The target was a DUF1805 domain-containing protein from Planctomycetia: MFREGIWILMDLNDFKKTCHQLERPLLVISGSKGCLTCGYLSMDSFERNGDAAAIVRGVNTYEEMLLALVQEVSSRAEALGVQVGMTGEAALKLLR

The starting binder was an antibody Fv: VH: EVTLKESGPALVKPTQTLTLTCTFSGFSLSLPEIGGGWIRQPPGKALEWLANIIHHDYKLYNPSLKNRLTISKDTSKNQVVLTMTNMDPVDTATYYCARVYARSFDVWGQGTMVTVSS VL: DIQMTQSPSSLSASVGDRVTITCLASEDVGGDLAWYQQKPGKAPKLLIYAADNLQSGVPSRFSGSGSGTDYTLTISSLQPEDFATYYCQQDYGFKATFGGGTKVEIK

Here is the predicted structure of the unmutated complex.
């Protein structure tokens, strides 16, 4: 068992995790169906390309991405059940 | 209608531990997107964030006060509890609890004045 | 820790005036900024979240703007009930910091 916050968060072993360190970290967690991303990325781009994507903001770590609430959802992610206001963890389970 | 009510002592002696309880009414703390938080305001001064407890019982503390603070929630009583150790006269303030949603404080209690004095 | 510098610390204005309050963050907060109104003897009330989103029930004369480190609360036409102290608050990385407050007095 890990620390209390980490103990109840999902395991990310089945997901591809990407971090590009800019002034803030550019973070993406990808499942087989789509991705959860930080605020560096544009929803317009995901919509144009037909990606299933959800955006969370104000995050510096993968753990924070799971804790944050989704602020934007692409049409393809919405079709998978992803909704604005759900946790990043809940969204990512739908994008697995 | 969501309301929050702070309860606890109005007077605390220096070095004592303060325990404050926030009771939520009209809303359940068991909902996954909802948290509770504590903010204080010394007389005539600015707001200062103390602690939040959010979904999964994840706890966040003001770094400057981290060693003095403990936050917890009891969903069966619909309560959030703050404990602050080693109270000092500079800790005299109005203590507010608030509902945390989307990292903002969207509903506040009326506040409770705590005086730290010999 | 991210520091929030609010200016001015106080101002006086007439009913109908446009009022602007600024908040400067020590680091880029990415739009994770809220504004609160507090009237004397009362708890704060959320006005604006995520820099520019108006909270339900807040009059449309209130607006937020800004990005990066610089944020602004604007009251387009000041009303007598807007006498209050206003606070900004950032929460980047889940740790909140409030500005020092701006007291708005009606002339």
């Amino acid at each position: 068992m890990f620390r209390e916050g980490i103990w109840i968060l999902m395991d990310l072993n089945d997901f591809k995790k990407t971090c590009h360190q800019l002034e803030r970290p550019l973070l993406v967690i990808s499942g087989s169906k789509g991705c959860l991303t930080c605020g560096y990325l544009s929803m317009d781009s995901f919509e144009r390309n037909g990606d299933a994507a959800a955006i969370v903001r104000g995050v510096n770590t993968y753990e924070e991405m799971l804790l944050a609430l989704v602020q934007e959802v692409s049409s393809r992610a919405e079709a998978l059940g992803v909704q604005v206001g759900m946790t990043g963890e809940a969204a990512l389970k739908l994008l697995r | 209608e969501v309301t929050l009510k702070e309860s606890g002592p109005a007077l605390v002696k220096p070095t004592q531990t303060l325990t404050l309880t926030c009771t939520f009414s009209g809303f359940s703390l068991s909902l996954p997107e909802i948290g509770g938080g504590w903010i204080r305001q010394p007389p005539g001064k600015a707001l200062e964030w103390l602690a939040n407890i959010i979904h999964h019982d994840y706890k966040l503390y003001n770094p400057s006060l981290k060693n003095r603070l403990t936050i917890s929630k009891d969903t069966s009583k619909n309560q959030v509890v703050l404990t602050m150790t080693n109270m000092d006269p500079v800790d005299t303030a109005t203590y507010y609890c608030a509902r945390v949603y989307a990292r903002s404080f969207d509903v506040w209690g009326q506040g409770t004045m705590v005086t730290v004095s010999s | 820790d991210i520091q929030m510098t609010q200016s001015p610390s106080s101002l006086s204005a007439s009913v109908g005036d446009r009022v602007t309050i600024t908040c400067l963050a020590s680091e880029d907060v990415g739009g994770d900024l809220a504004w609160y109104q507090q009237k004397p003897g009362k708890a704060p009330k959320l006005l604006i979240y995520a820099a520019d989103n108006l909270q339900s029930g807040v009059p449309s004369r209130f607006s937020g703007s800004g990005s990066g480190t610089d944020y602004t609360l604007t009251i387009s036409s000041l009303q007598p009930e807007d006498f209050a102290t206003y606070y900004c608050q950032q929460d980047y990385g889940f740790k909140a910091t409030f500005g020092g407050g701006t007291k708005v007095e009606i002339k």

The site consisted mostly of loops, including Arg24 and the stretch from Arg57 to Asn60, along with helical Glu63, Glu64 and Leu67 and the strand residue Leu69. Target residues appear here without a prefix, while antibody residues carry H: or L: for the heavy or light chain and are numbered sequentially along each. All complexes were modeled, and all binding outcomes were predictions rather than measurements. Each candidate was made from, and compared with, the best design so far, called the parent.

The first candidate combined L:p.Asp32Trp and L:p.Phe94Arg. L:Asp32 in CDR-L1 only grazed Arg57 and Gly58, whereas L:Phe94 in CDR-L3 rested against Glu64, Leu67 and Ala68. Computationally, this candidate bound less favorably than the parent. It could not be placed reliably on the target. Added bulk at one position or a charge replacing the ring at the other might have been responsible.

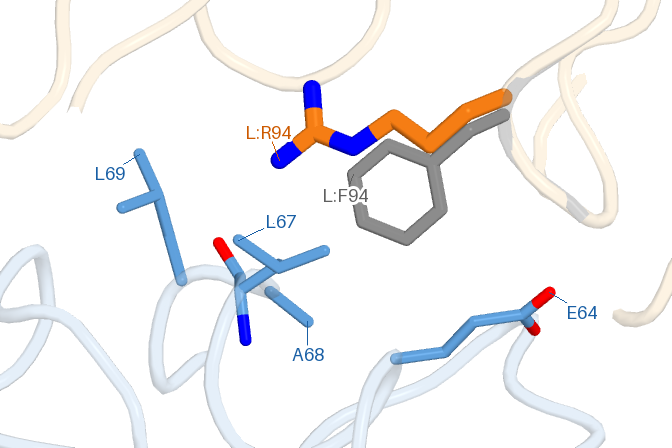
L:p.Phe94Arg is overlaid on the parent's pose near Glu64, Leu67, Ala68 and Leu69, with the old side chain gray, the new one orange and target residues blue. Each close-up shows one of several predicted models, with close polar atoms joined by dashes; some don't hold up in repeat predictions, and the text doesn't count them.

L:p.Tyr92His changed a CDR-L3 tyrosine that hydrogen-bonded to Arg24 and lay against Arg24, Gly58 and Asn60. Its predicted effect was to reduce binding. No dependable pose emerged, but the shorter histidine may have been unable to span the two target loops.

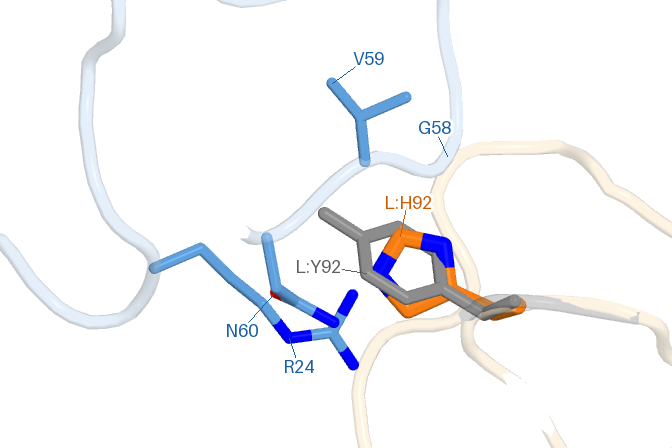
L:p.Tyr92His is overlaid on the parent's pose beside Arg24, Gly58 and Asn60.

H:p.Tyr58Thr replaced a CDR-H2 tyrosine that touched Gly5, Glu63 and Leu67 and hydrogen-bonded to Glu63. With this substitution, the modeled interaction was undermined. The new geometry was uncertain, though threonine, which keeps a hydroxyl, probably lacked the ring's reach and surface.

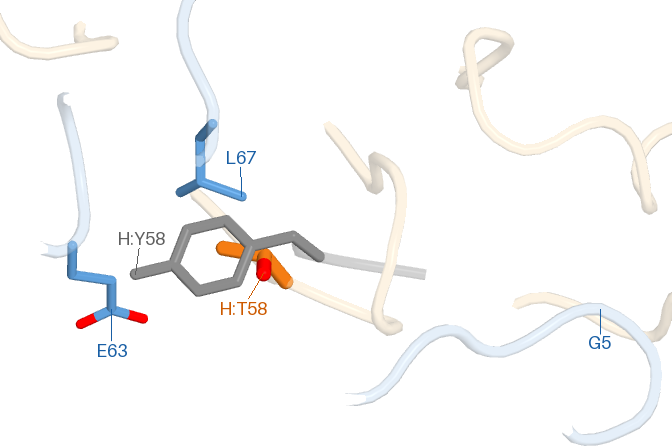
H:p.Tyr58Thr is shown with Gly5, Glu63 and Leu67.

H:p.Tyr101Phe removed the hydroxyl from a CDR-H3 residue with no persistent target contact. Of the parent and this candidate, neither was predicted to be clearly the better binder, so the parent was kept. The candidate's placement was unresolved, but the result suggested that the hydroxyl contributed little.

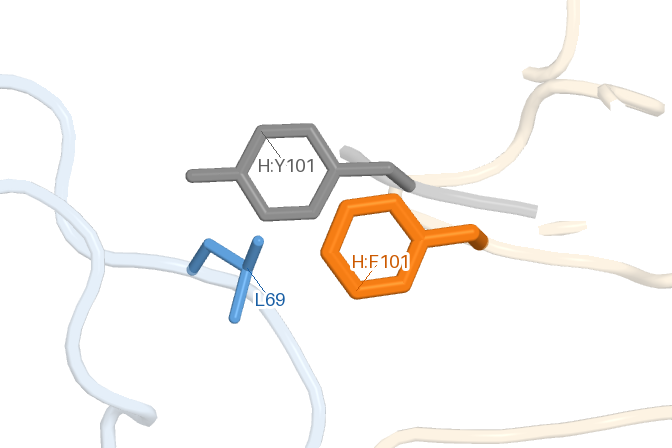
H:p.Tyr101Phe is shown near Leu69.

H:p.Tyr58Phe and H:p.Arg103Gly came together. H:Tyr58 offered its hydroxyl to Glu63, while H:Arg103 in CDR-H3 hydrogen-bonded to the backbone of Arg57 and Gly58. With both substitutions, affinity was expected to decrease. There was no trustworthy pose to inspect. Losing either residue's hydrogen bonds, or loosening the loop with glycine, could have accounted for the drop.

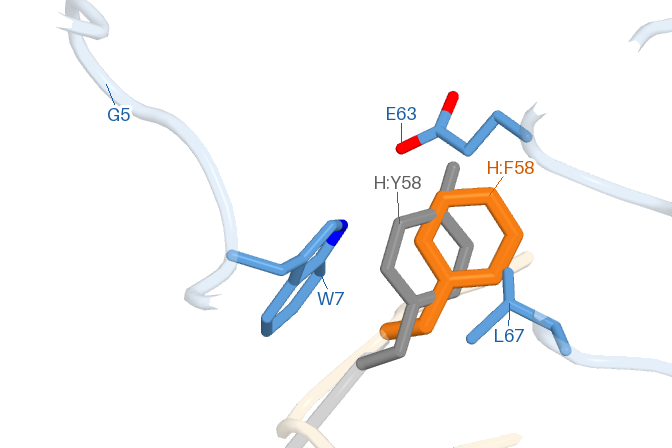
H:p.Tyr58Phe is shown among Gly5, Trp7, Glu63 and Leu67.

H:p.His56Asn altered a CDR-H2 histidine that leaned on Ile8 and Leu9 and hydrogen-bonded to Glu89. In the calculations, the candidate compared unfavorably with the parent. Its contacts could not be established. Asparagine can mimic some of histidine's hydrogen bonding, but perhaps covered the nonpolar residues less well.

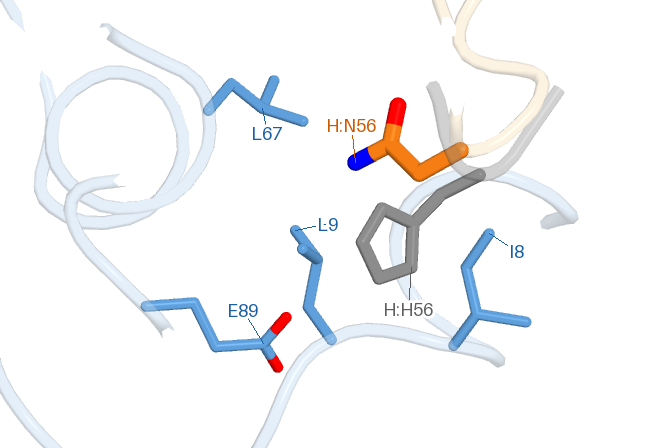
H:p.His56Asn is overlaid on the parent's pose near Ile8, Leu9, Leu67 and Glu89.

H:p.Leu60Thr changed a CDR-H2 residue that made no lasting contact with the target. What it did, in the prediction, was boost binding, and this candidate became the parent. Threonine made no steady contact either, but others shifted. H:His56 reached Trp7, and H:Tyr58 moved its hydrogen bond from Glu63 to Glu64, while H:Lys59 left Glu4 and L:Tyr92 left Asn60. The benefit was probably indirect, with the smaller, more polar residue letting the loop settle differently.

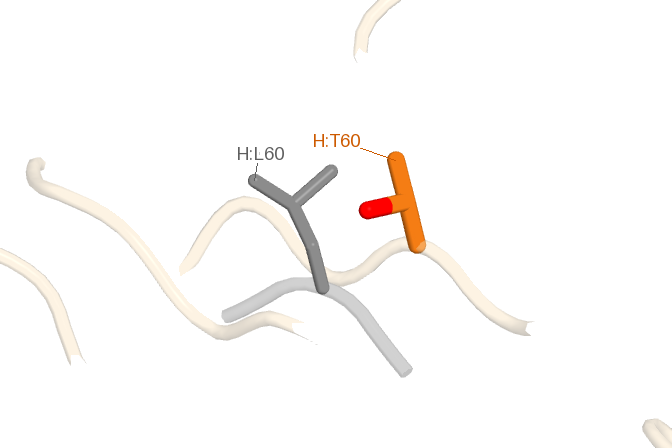
H:p.Leu60Thr is shown with no target residue close enough to draw.

L:p.Gly93Tyr added a ring where CDR-L3 formed a backbone-to-backbone hydrogen bond with Gly58. The computed interaction weakened as a result. Tyrosine hydrogen-bonded to Arg24 and lay along Gly58, Val59 and Asn60, but the backbone bond disappeared. L:Asp28 also lost its bond to Arg24, and L:Tyr92 shifted from Arg24 toward Arg57. The side chain apparently won its contacts by disturbing its neighbors.

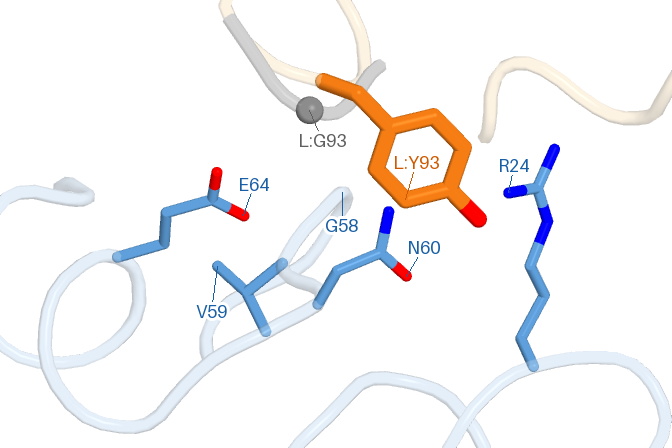
L:p.Gly93Tyr is shown with Arg24, Gly58, Val59 and Asn60.

The next candidate paired H:p.Ala102Asn in CDR-H3 with L:p.Gly30Asp in CDR-L1. The alanine had only brushed Leu69, and the glycine Arg57. Of the two designs, the better predicted binder was the candidate, so both substitutions were carried forward. H:Asn102 settled against Leu69, as did H:Tyr101, and the asparagine hydrogen-bonded to Gln71. L:Asp30 formed a salt bridge with Arg57 and a hydrogen bond to the Gly58 backbone. Charge pairing and fuller coverage of Leu69 were both plausible contributors, but their effects were not separated.

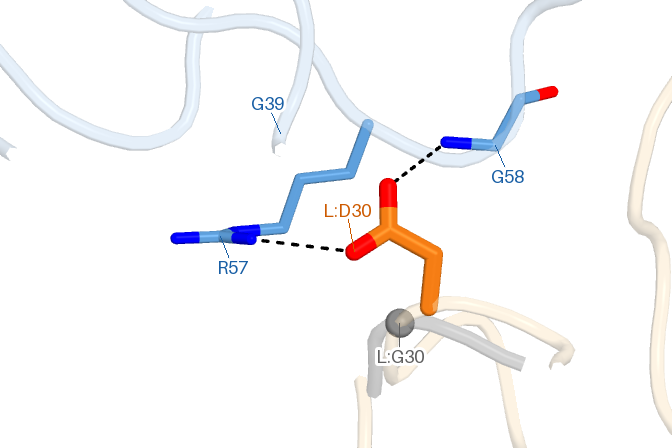
L:p.Gly30Asp is shown with Gly39, Arg57 and Gly58.

H:p.Asp57Leu replaced a CDR-H2 aspartate lying against Ile6. With leucine there, affinity was expected to fall sharply. No reliable pose was found, and the old contact did not explain the loss, since leucine would ordinarily suit an isoleucine neighbor. Aspartate often stabilizes turns and may have supported this loop's shape.

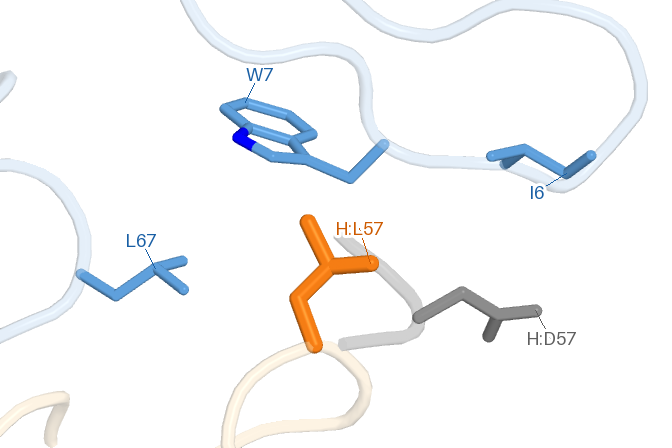
H:p.Asp57Leu is shown near Ile6, Trp7 and Leu67.

L:p.Glu27Tyr and L:p.Asp30Gly exchanged two CDR-L1 acids, which formed salt bridges with Arg24 and Arg57, respectively. Computationally, the candidate bound less well than the parent. L:Tyr27 touched and hydrogen-bonded to Glu23 instead, and L:Gly30 scarcely reached Arg57 and Gln71. Elsewhere, H:Glu33 and H:Tyr101 lost Leu69. Giving up the salt bridges was the likely cost, although neither substitution could be blamed alone.

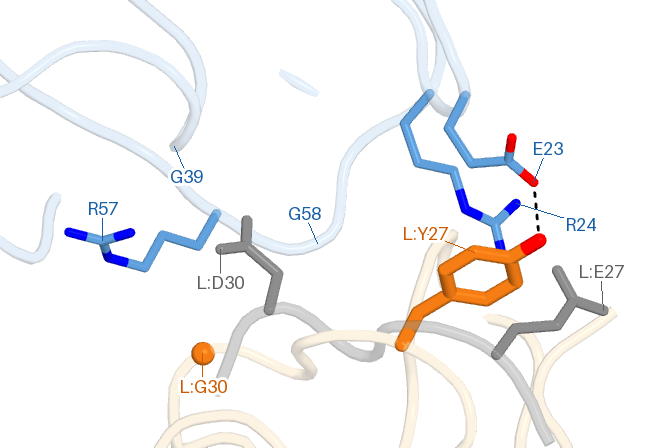
L:p.Glu27Tyr and L:p.Asp30Gly are shown with Glu23, Arg24, Arg57 and Gly58.

H:p.Arg103Tyr put a ring in place of the arginine that bonded to the Arg57 and Gly58 backbone. Its modeled effect was to lower binding. Tyrosine bonded to the backbone of Arg57 and Leu69 and touched Gln71, but let go of Gly58. Arginine's branched, hydrogen-donating tip probably suited the adjacent backbone carbonyls better.

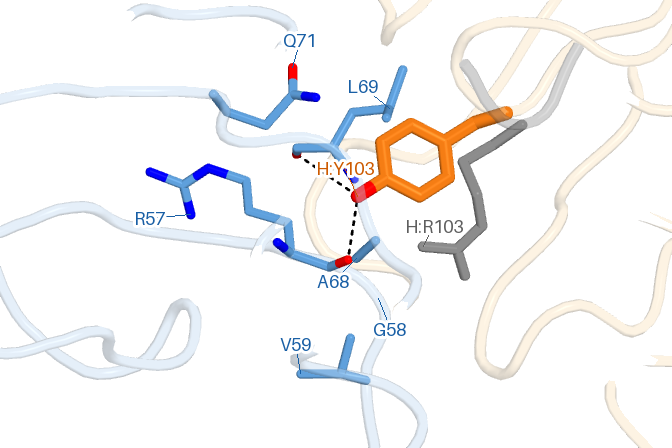
H:p.Arg103Tyr is shown with Arg57, Gly58, Leu69 and Gln71.

L:p.Phe94Lys exchanged the ring nestled against Glu64, Leu67 and Ala68 for a flexible, positive side chain. Owing to this substitution, the predicted interaction was severely undermined. The complex could not be modeled with confidence. Despite the nearby glutamate, this patch seemed to prefer a nonpolar ring, consistent with the earlier candidate carrying arginine here.

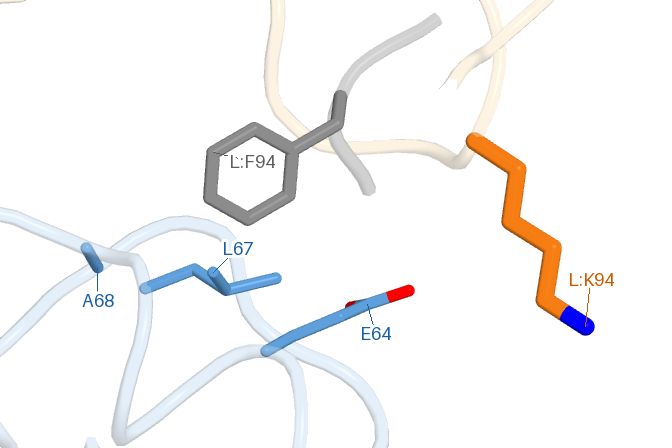
L:p.Phe94Lys is overlaid on the parent's pose beside Glu64, Leu67 and Ala68.

L:p.Gly93Arg returned to the glycine whose backbone paired with Gly58. Between candidate and parent, the better computed binder was the parent. Arginine preserved the backbone bond, touched Asn60 and formed a salt bridge with Glu64, so its own contacts did not explain the result. As with tyrosine here, however, the contacts of L:Tyr92 were rearranged, suggesting that a large side chain disturbed the loop's fit.

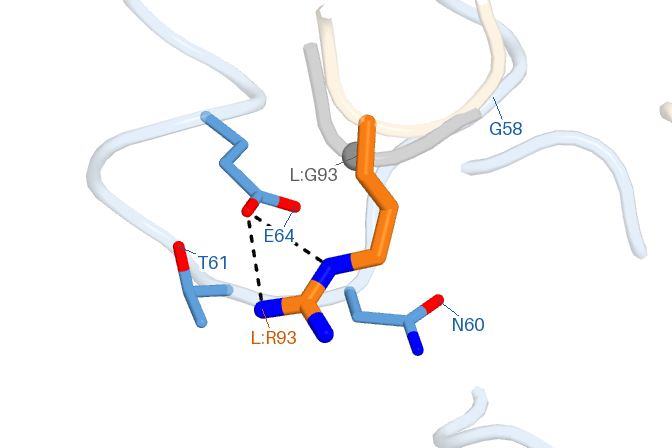
L:p.Gly93Arg is shown with Gly58, Asn60, Thr61 and Glu64.

H:p.Arg103Asn placed a short, neutral amide where arginine reached the backbone of Arg57 and Gly58. With this change, affinity was predicted to decline. Asparagine only skimmed Arg57 and Gln71 and made neither backbone bond. Polarity without length was apparently insufficient.

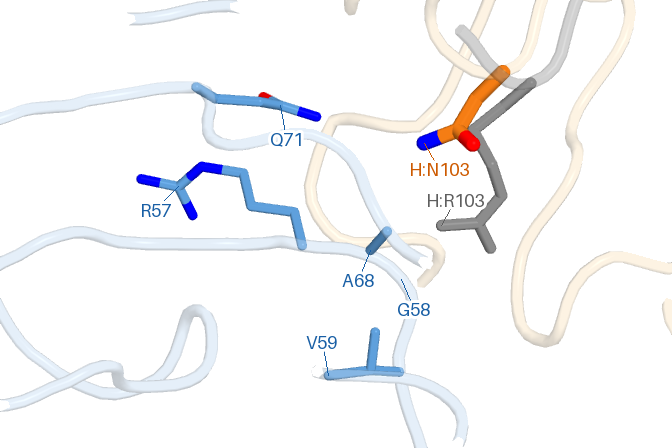
H:p.Arg103Asn is shown with Arg57, Gly58 and Gln71.

H:p.Ile54Tyr enlarged a CDR-H2 residue that rested on Leu67. Computationally, this candidate bound far more favorably than the parent and replaced it. Tyrosine still contacted Leu67, while H:His55 lost its hold on that residue and L:Asp30 kept its salt bridge with Arg57 but no longer lay against it. The broad ring may have covered Leu67 better, though the contacts alone did not explain so large a gain.

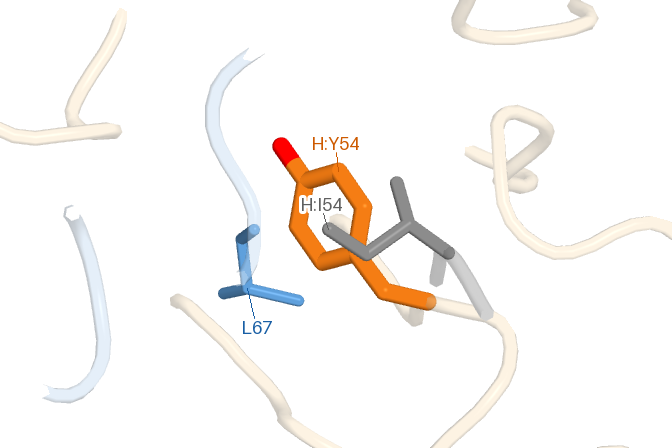
H:p.Ile54Tyr is shown beside Leu67.

The best design overall carried H:p.Ile54Tyr, H:p.Leu60Thr, H:p.Ala102Asn and L:p.Gly30Asp. It had a confidently modeled interface and was predicted to bind far better than the starting antibody.

Its sequence was: VH: EVTLKESGPALVKPTQTLTLTCTFSGFSLSLPEIGGGWIRQPPGKALEWLANIYHHDYKTYNPSLKNRLTISKDTSKNQVVLTMTNMDPVDTATYYCARVYNRSFDVWGQGTMVTVSS VL: DIQMTQSPSSLSASVGDRVTITCLASEDVDGDLAWYQQKPGKAPKLLIYAADNLQSGVPSRFSGSGSGTDYTLTISSLQPEDFATYYCQQDYGFKATFGGGTKVEIK

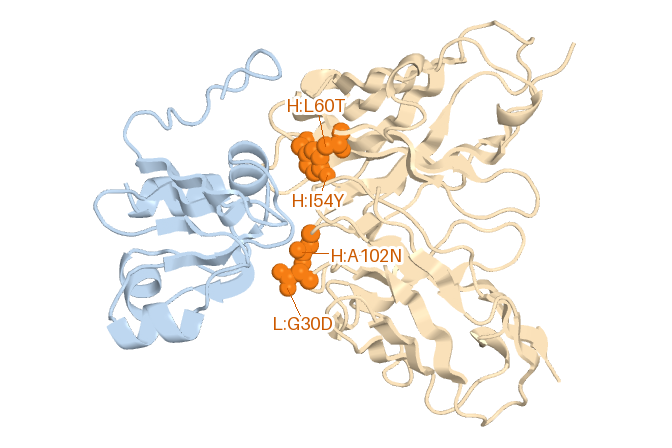
The whole final complex is shown with the target pale blue, the binder pale orange and side chains that differ from the start as orange spheres.

The predictions favored aromatic residues around Leu67, supplied by H:Tyr54, H:Tyr58 and L:Phe94, with H:His56 against Trp7 and Leu9, and H:Glu33, H:Tyr101 and H:Asn102 covering Leu69. Along the Arg57 and Gly58 loop, they favored the long hydrogen-bond donor H:Arg103, the ring of L:Tyr92 and the bare backbone of L:Gly93. The acids L:Glu27 and L:Asp30 complemented Arg24 and Arg57, although the evidence for them, as for H:Asn102, came from paired substitutions. Within CDR-H2, H:Asp57 and H:Thr60 were each preferred to leucine.

The predictions weighed most heavily against lysine at L:94 and leucine at H:57. They also disfavored bulk at L:93, smaller side chains at H:56, H:58 and L:92, and each tested replacement of H:Arg103, even when it offered new contacts.